Client: The target is a DUF982 domain-containing protein from Rhizobiaceae: MNTTIWDANVEVKKECVDHFDVIRNPREALAYLLSQWPEGKGASHANAKRACLGALAGTNTNAEARAAFEFAAREAGILRRN

The starting antibody Fv is: VH: QVQLQESGPGLVKPSETLSLTCTVSGFSLDDPLLHWVRQAPGKGLEWLGVILYDGQTNYNTPFTSRLTISVDTSKNQFSLKLSSVTAADTAVYYCARSDVSYNVHWGQGTLVTVSS VL: EIVLTQSPDFQSVTPKEKVTITCRASQSVGNNLHWYQQKPDQSPKLLIKHASTLQSGIPSRFSGSGSGTDFTLTINSLEAEDAATYYCQQSYSTPFTFGQGTKLEIK

Consultant: All structures and binding effects here are computed predictions, not experimental measurements.

Client: Numbering each chain sequentially, light Y92 in CDR-L3 only grazes target I5. Does Y92E favour or disfavour binding?

Consultant: It is predicted to favour binding, and joins the parent sequence. The glutamate residue lies against target M1, N2 and T3 and hydrogen-bonds with N2, T3 and T4, largely through their backbone. Its carboxylate probably suits the amide and hydroxyl groups of this N-terminal loop.

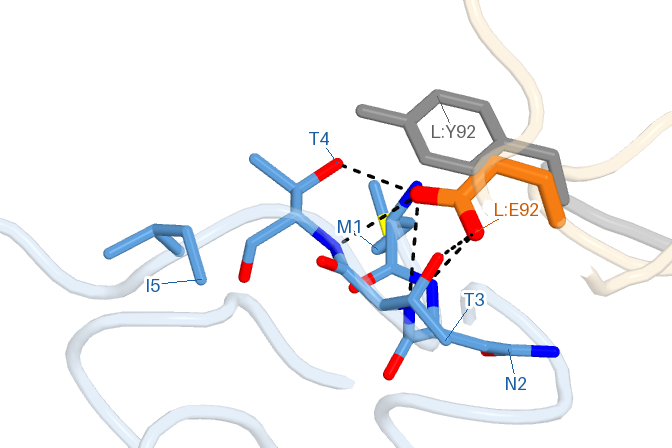
Light Y92E beside target M1 to I5, with the old side chain gray, the new one orange and target residues blue. Here and below, any dashes link polar atoms that lie close in one sampled model; the text follows the consensus of the predictions, so the two can differ.

Client: Light G30 in CDR-L1 brushes target T3. What does G30H do to binding?

Consultant: Decline, by prediction, so glycine stays. Histidine reaches target I5, but packing is lost between heavy V100 and target L56, and between light E92 and target N2. The added bulk may displace the binder.

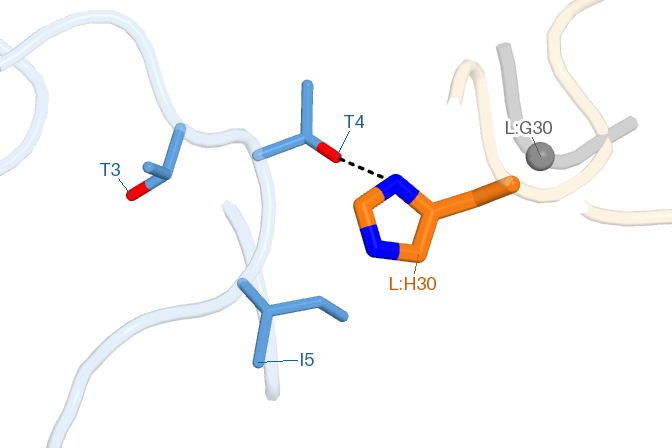
Light G30H with target T3, T4 and I5.

Client: Heavy S101 in CDR-H3 has no lasting target contact. Should I expect S101Y to leave binding intact or change it?

Consultant: Expect a change for the better; this candidate becomes the parent sequence. Tyrosine rests on target A31, probably bridging a gap to that helix that serine cannot span.

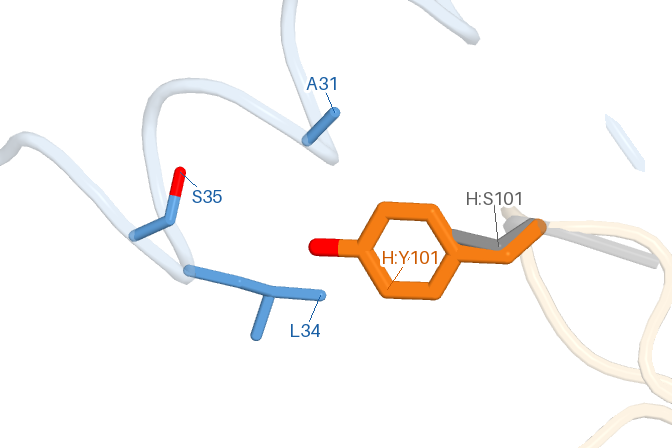
Heavy S101Y with target A31, L34 and S35.

Client: With heavy Y101 resting on target A31, is the Y101L candidate a weaker or stronger partner?

Consultant: Much weaker, the predictions say, so tyrosine is kept. Leucine makes no consistent contact, and hydrogen bonds disappear between light N32 and target T3, and between light E92 and the backbone of target T4. Hydrophobicity alone seems insufficient without the ring's reach or shape.

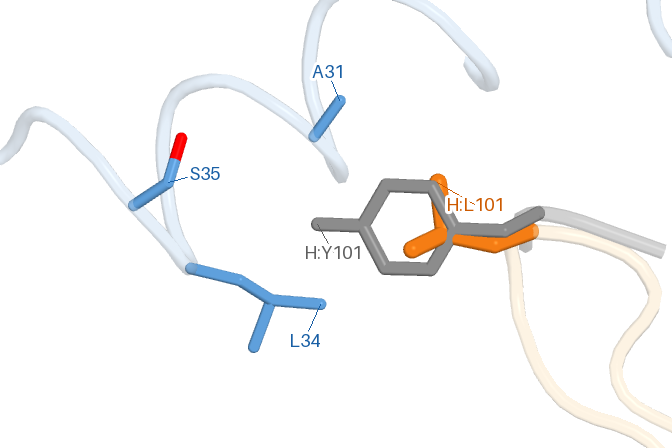
Heavy Y101L with target A31, L34 and S35.

Client: Light S28 in CDR-L1 has no regular contact with the target. Can S28N be regarded as beneficial?

Consultant: No, it is predicted to be inconsequential and is not adopted. Asparagine also finds no partner, probably because it is too far away.

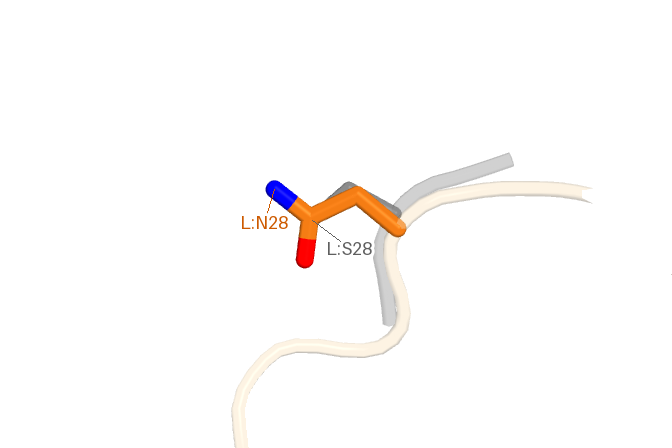
Light S28N, with no target residue near enough to show.

Client: Light H50 in CDR-L2 lies against target R27 and hydrogen-bonds to it. How would binding shift with H50W?

Consultant: As modelled, it would probably not shift, and histidine stays. Tryptophan still contacts target R27, but neither it nor light N32 hydrogen-bonds to that arginine. The broader aromatic face may offset those losses.

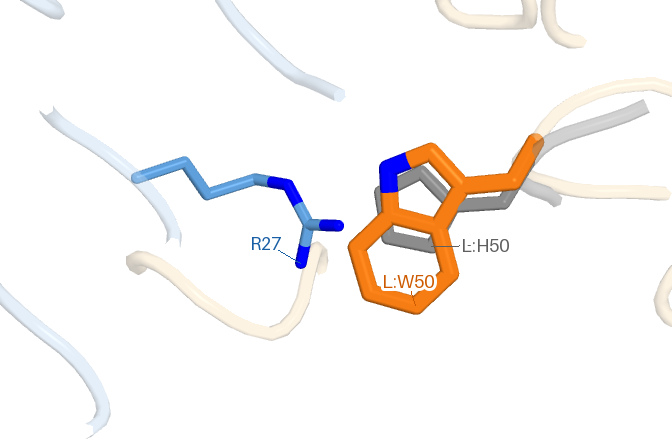
Light H50W with target R27.

Client: Light T94 in CDR-L3 sits against target A57. Comment on whether T94N favours or disfavours binding.

Consultant: It strongly disfavours predicted binding and is dropped. The complex cannot be modelled reliably, so contacts offer no explanation. Threonine's compact, branched shape may matter at this helix end.

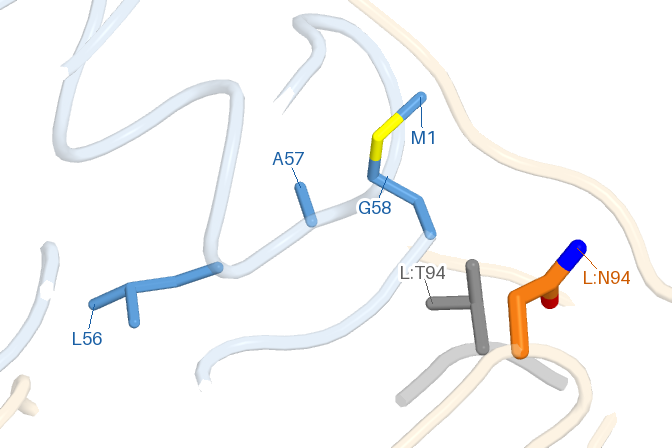
Light T94N overlaid on the parent sequence's pose, with target M1, L56, A57 and G58.

Client: Back to light H50, the partner of target R27. Describe the consequence of H50K.

Consultant: Decline is the prediction, so the parent sequence stands. Lysine puts a positive charge beside target R27, which likely repels it. Hydrogen bonds are also lost from light N31 to target R27, light N32 to target T3, and heavy N58 to target G58.

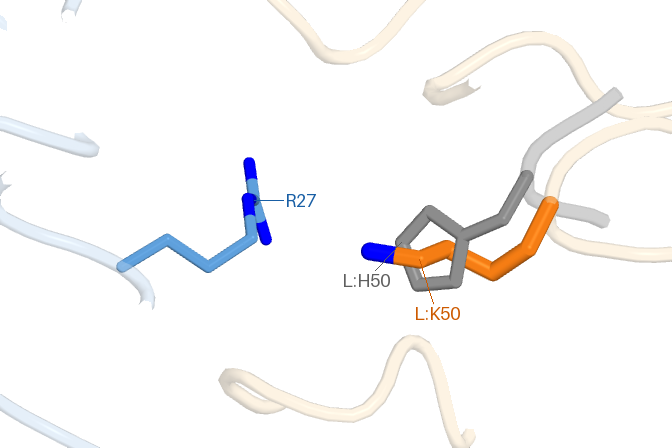
Light H50K with target R27.

Client: Light S28 still lacks a target partner. Would S28Q leave binding intact or change it?

Consultant: It is expected to leave it intact, and is not carried forward. Glutamine makes no stable contact either. Elsewhere, light E92 gains packing with target M1 while light N32 loses its hydrogen bond to target T3, perhaps an even trade.

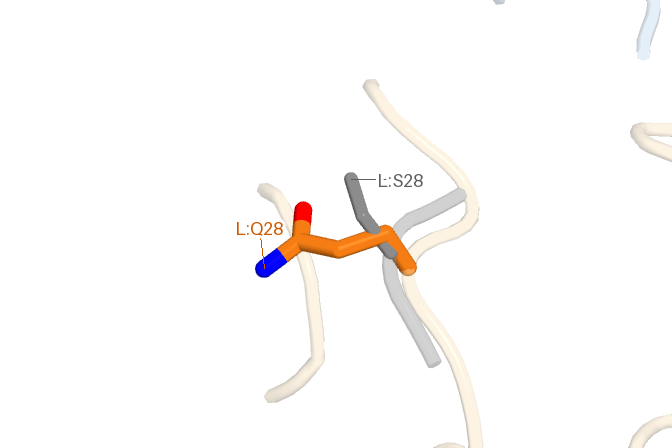
Light S28Q, with no target residue close enough to draw.

Client: Light T94Q replaces the threonine touching target A57. Is that candidate a weaker or stronger partner?

Consultant: Far weaker, it appears from the predictions, so threonine remains. No dependable binding arrangement emerges. A longer amide may fit this spot no better than asparagine does.

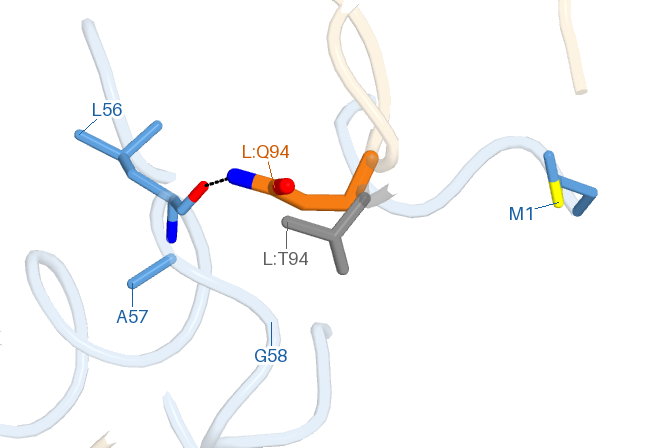
Light T94Q with target M1, L56, A57 and G58.

Client: Can light S28Y, putting a ring in place of that unengaged serine, be regarded as beneficial?

Consultant: No, its computed effect is negligible, and serine stays. Tyrosine, like both amides, fails to engage the target, suggesting that this position lies outside the interface.

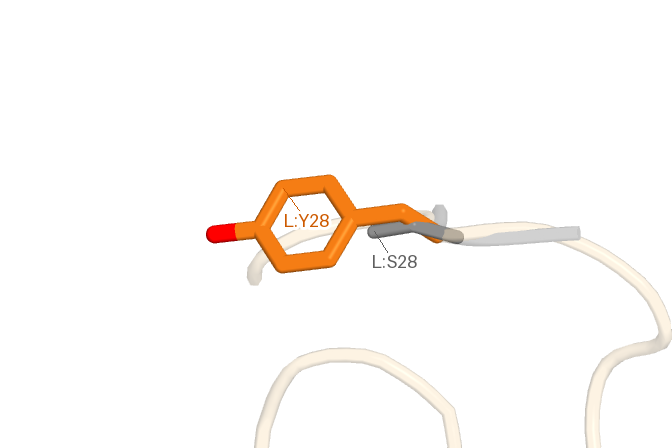
Light S28Y, with no target residue within drawing range.

Client: Heavy L33 in CDR-H1 nestles against target L53 and A57. How would binding shift with L33F?

Consultant: It is predicted to weaken sharply, so leucine is retained. The binder has no trustworthy placement from which to read contacts. Possibly the rigid, larger ring cannot fit against the helix, despite being hydrophobic.

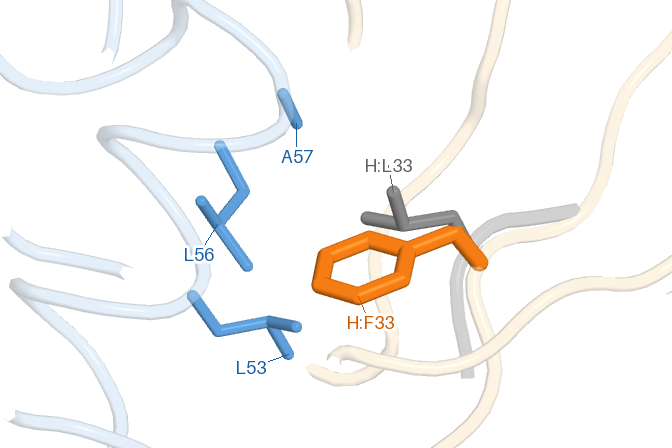
Heavy L33F overlaid on the parent sequence's pose, with target L53, L56 and A57.

Client: Returning to light T94, against target A57, does T94F favour or disfavour binding?

Consultant: It heavily disfavours binding in the predictions and is set aside. Again the geometry is too uncertain to interpret. Since polar and aromatic replacements both fare badly, size and shape probably count more than polarity.

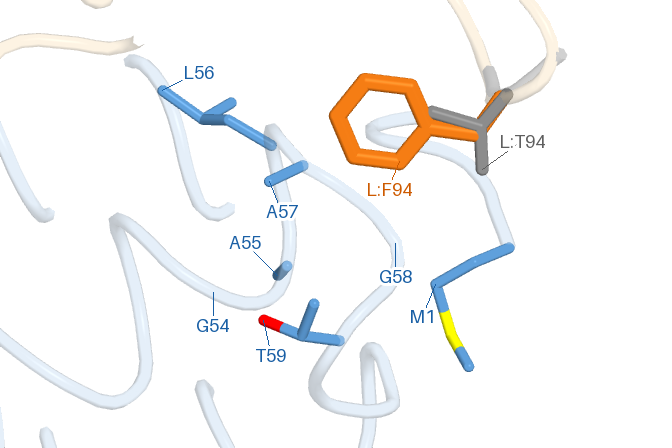
Light T94F overlaid on the parent sequence's pose, with target M1 and G54 to T59.

Client: Light N31 in CDR-L1 hydrogen-bonds to target R27. A verdict on the effect of N31L?

Consultant: Decline, as computed, so asparagine stays. Leucine's side chain cannot make that bond and finds no substitute contact. Light H50 also lets go of target R27, and heavy N58 of the backbone of target G58. Asparagine may help hold the arginine in place for its neighbours.

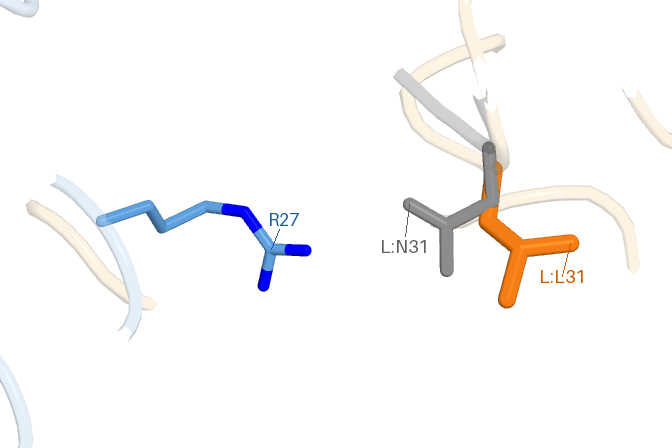
Light N31L with target R27.

Client: Light S93 in CDR-L3 just skims target M1. Should I expect S93T to leave binding intact or change it?

Consultant: Expect it to stay intact; the parent sequence is unchanged. Threonine adds a hydrogen bond to the backbone of target M1, but a bond to a possibly mobile chain end may be worth little.

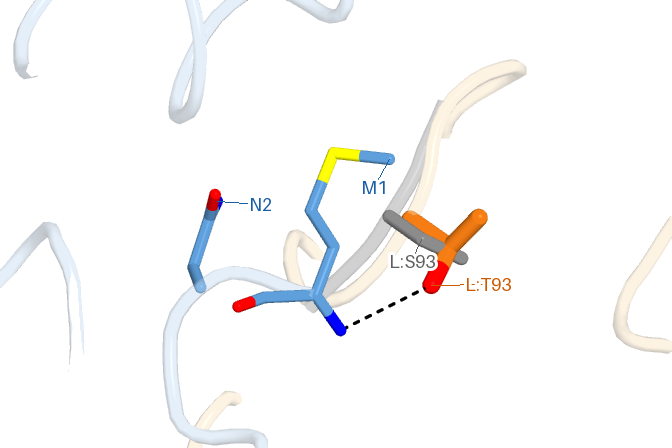
Light S93T with target M1 and N2.

Client: Light S91, also in CDR-L3, holds no persistent target contact. Is the S91L candidate weaker or stronger?

Consultant: Weaker, as modelled, and it is not kept. Its backbone hydrogen-bonds to target N2, and heavy D30, L33 and D54 gain packing with target L34, L56 and R50, respectively. However, heavy N58, V100 and Y101 lose their respective contacts with target G58, L56 and A31. The larger side chain may shift the interface, costing more than it adds.

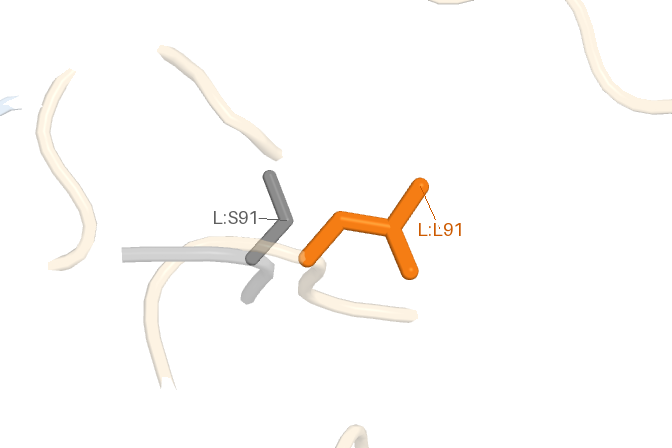
Light S91L, with no target residue near enough to show.

Client: Heavy P32 in CDR-H1 lightly touches target L53. Can P32A be regarded as beneficial?

Consultant: Yes, it is predicted to be beneficial, and enters the parent sequence. Alanine itself still only grazes target L53, but new packing joins heavy L33 to target L56, heavy Y53 to target L53, and light E92 to target M1. Light N32 loses its hydrogen bond to target T3. Removing proline's backbone constraint may let nearby residues settle against the helix.

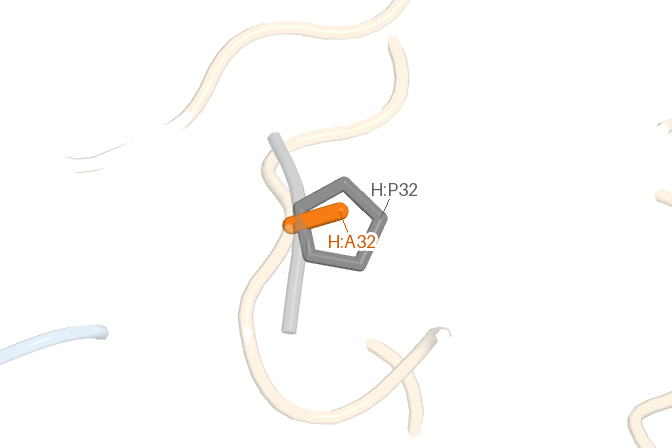
Heavy P32A, with no target residue close enough to draw.

Client: Which candidate ranks highest overall?

Consultant: Light Y92E + heavy S101Y + heavy P32A. It has a confidently modelled interface and far better predicted binding than the start.

Its sequence is: VH: QVQLQESGPGLVKPSETLSLTCTVSGFSLDDALLHWVRQAPGKGLEWLGVILYDGQTNYNTPFTSRLTISVDTSKNQFSLKLSSVTAADTAVYYCARSDVYYNVHWGQGTLVTVSS VL: EIVLTQSPDFQSVTPKEKVTITCRASQSVGNNLHWYQQKPDQSPKLLIKHASTLQSGIPSRFSGSGSGTDFTLTINSLEAEDAATYYCQQSESTPFTFGQGTKLEIK

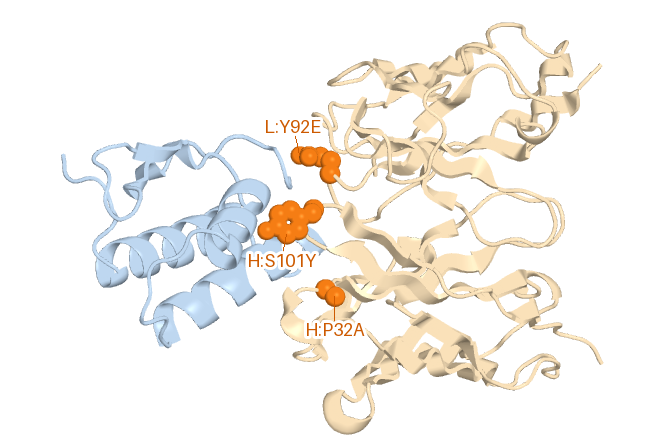
The whole final complex, with the target pale blue, the binder pale orange, and light E92, heavy Y101 and heavy A32 as orange spheres.

Client: What does this target want from a binder?

Consultant: The predictions favour closely fitted hydrophobic contacts around target L53, L56 and A57, supplied by heavy L33, L52, Y53 and V100 and light T94. They prefer alanine to proline at heavy 32, and a tyrosine at heavy 101 to reach target A31.

Polar contacts complete the modelled interface. Light E92 hydrogen-bonds along the target's N-terminus, while light N31, N32 and H50 surround target R27, with tryptophan tolerated at light 50. Acidic heavy D31 and D54 form salt bridges with target K49 and R50, and heavy N58 bonds to the backbone of target A57 and G58.

The mutations tried at light 28 and 93 make little predicted difference. The predictions argue against added bulk at light 30 and 91, lysine at light 50 and leucine at light 31. They most strongly disfavour phenylalanine at heavy 33, leucine at heavy 101, and an amide or aromatic side chain in place of light T94.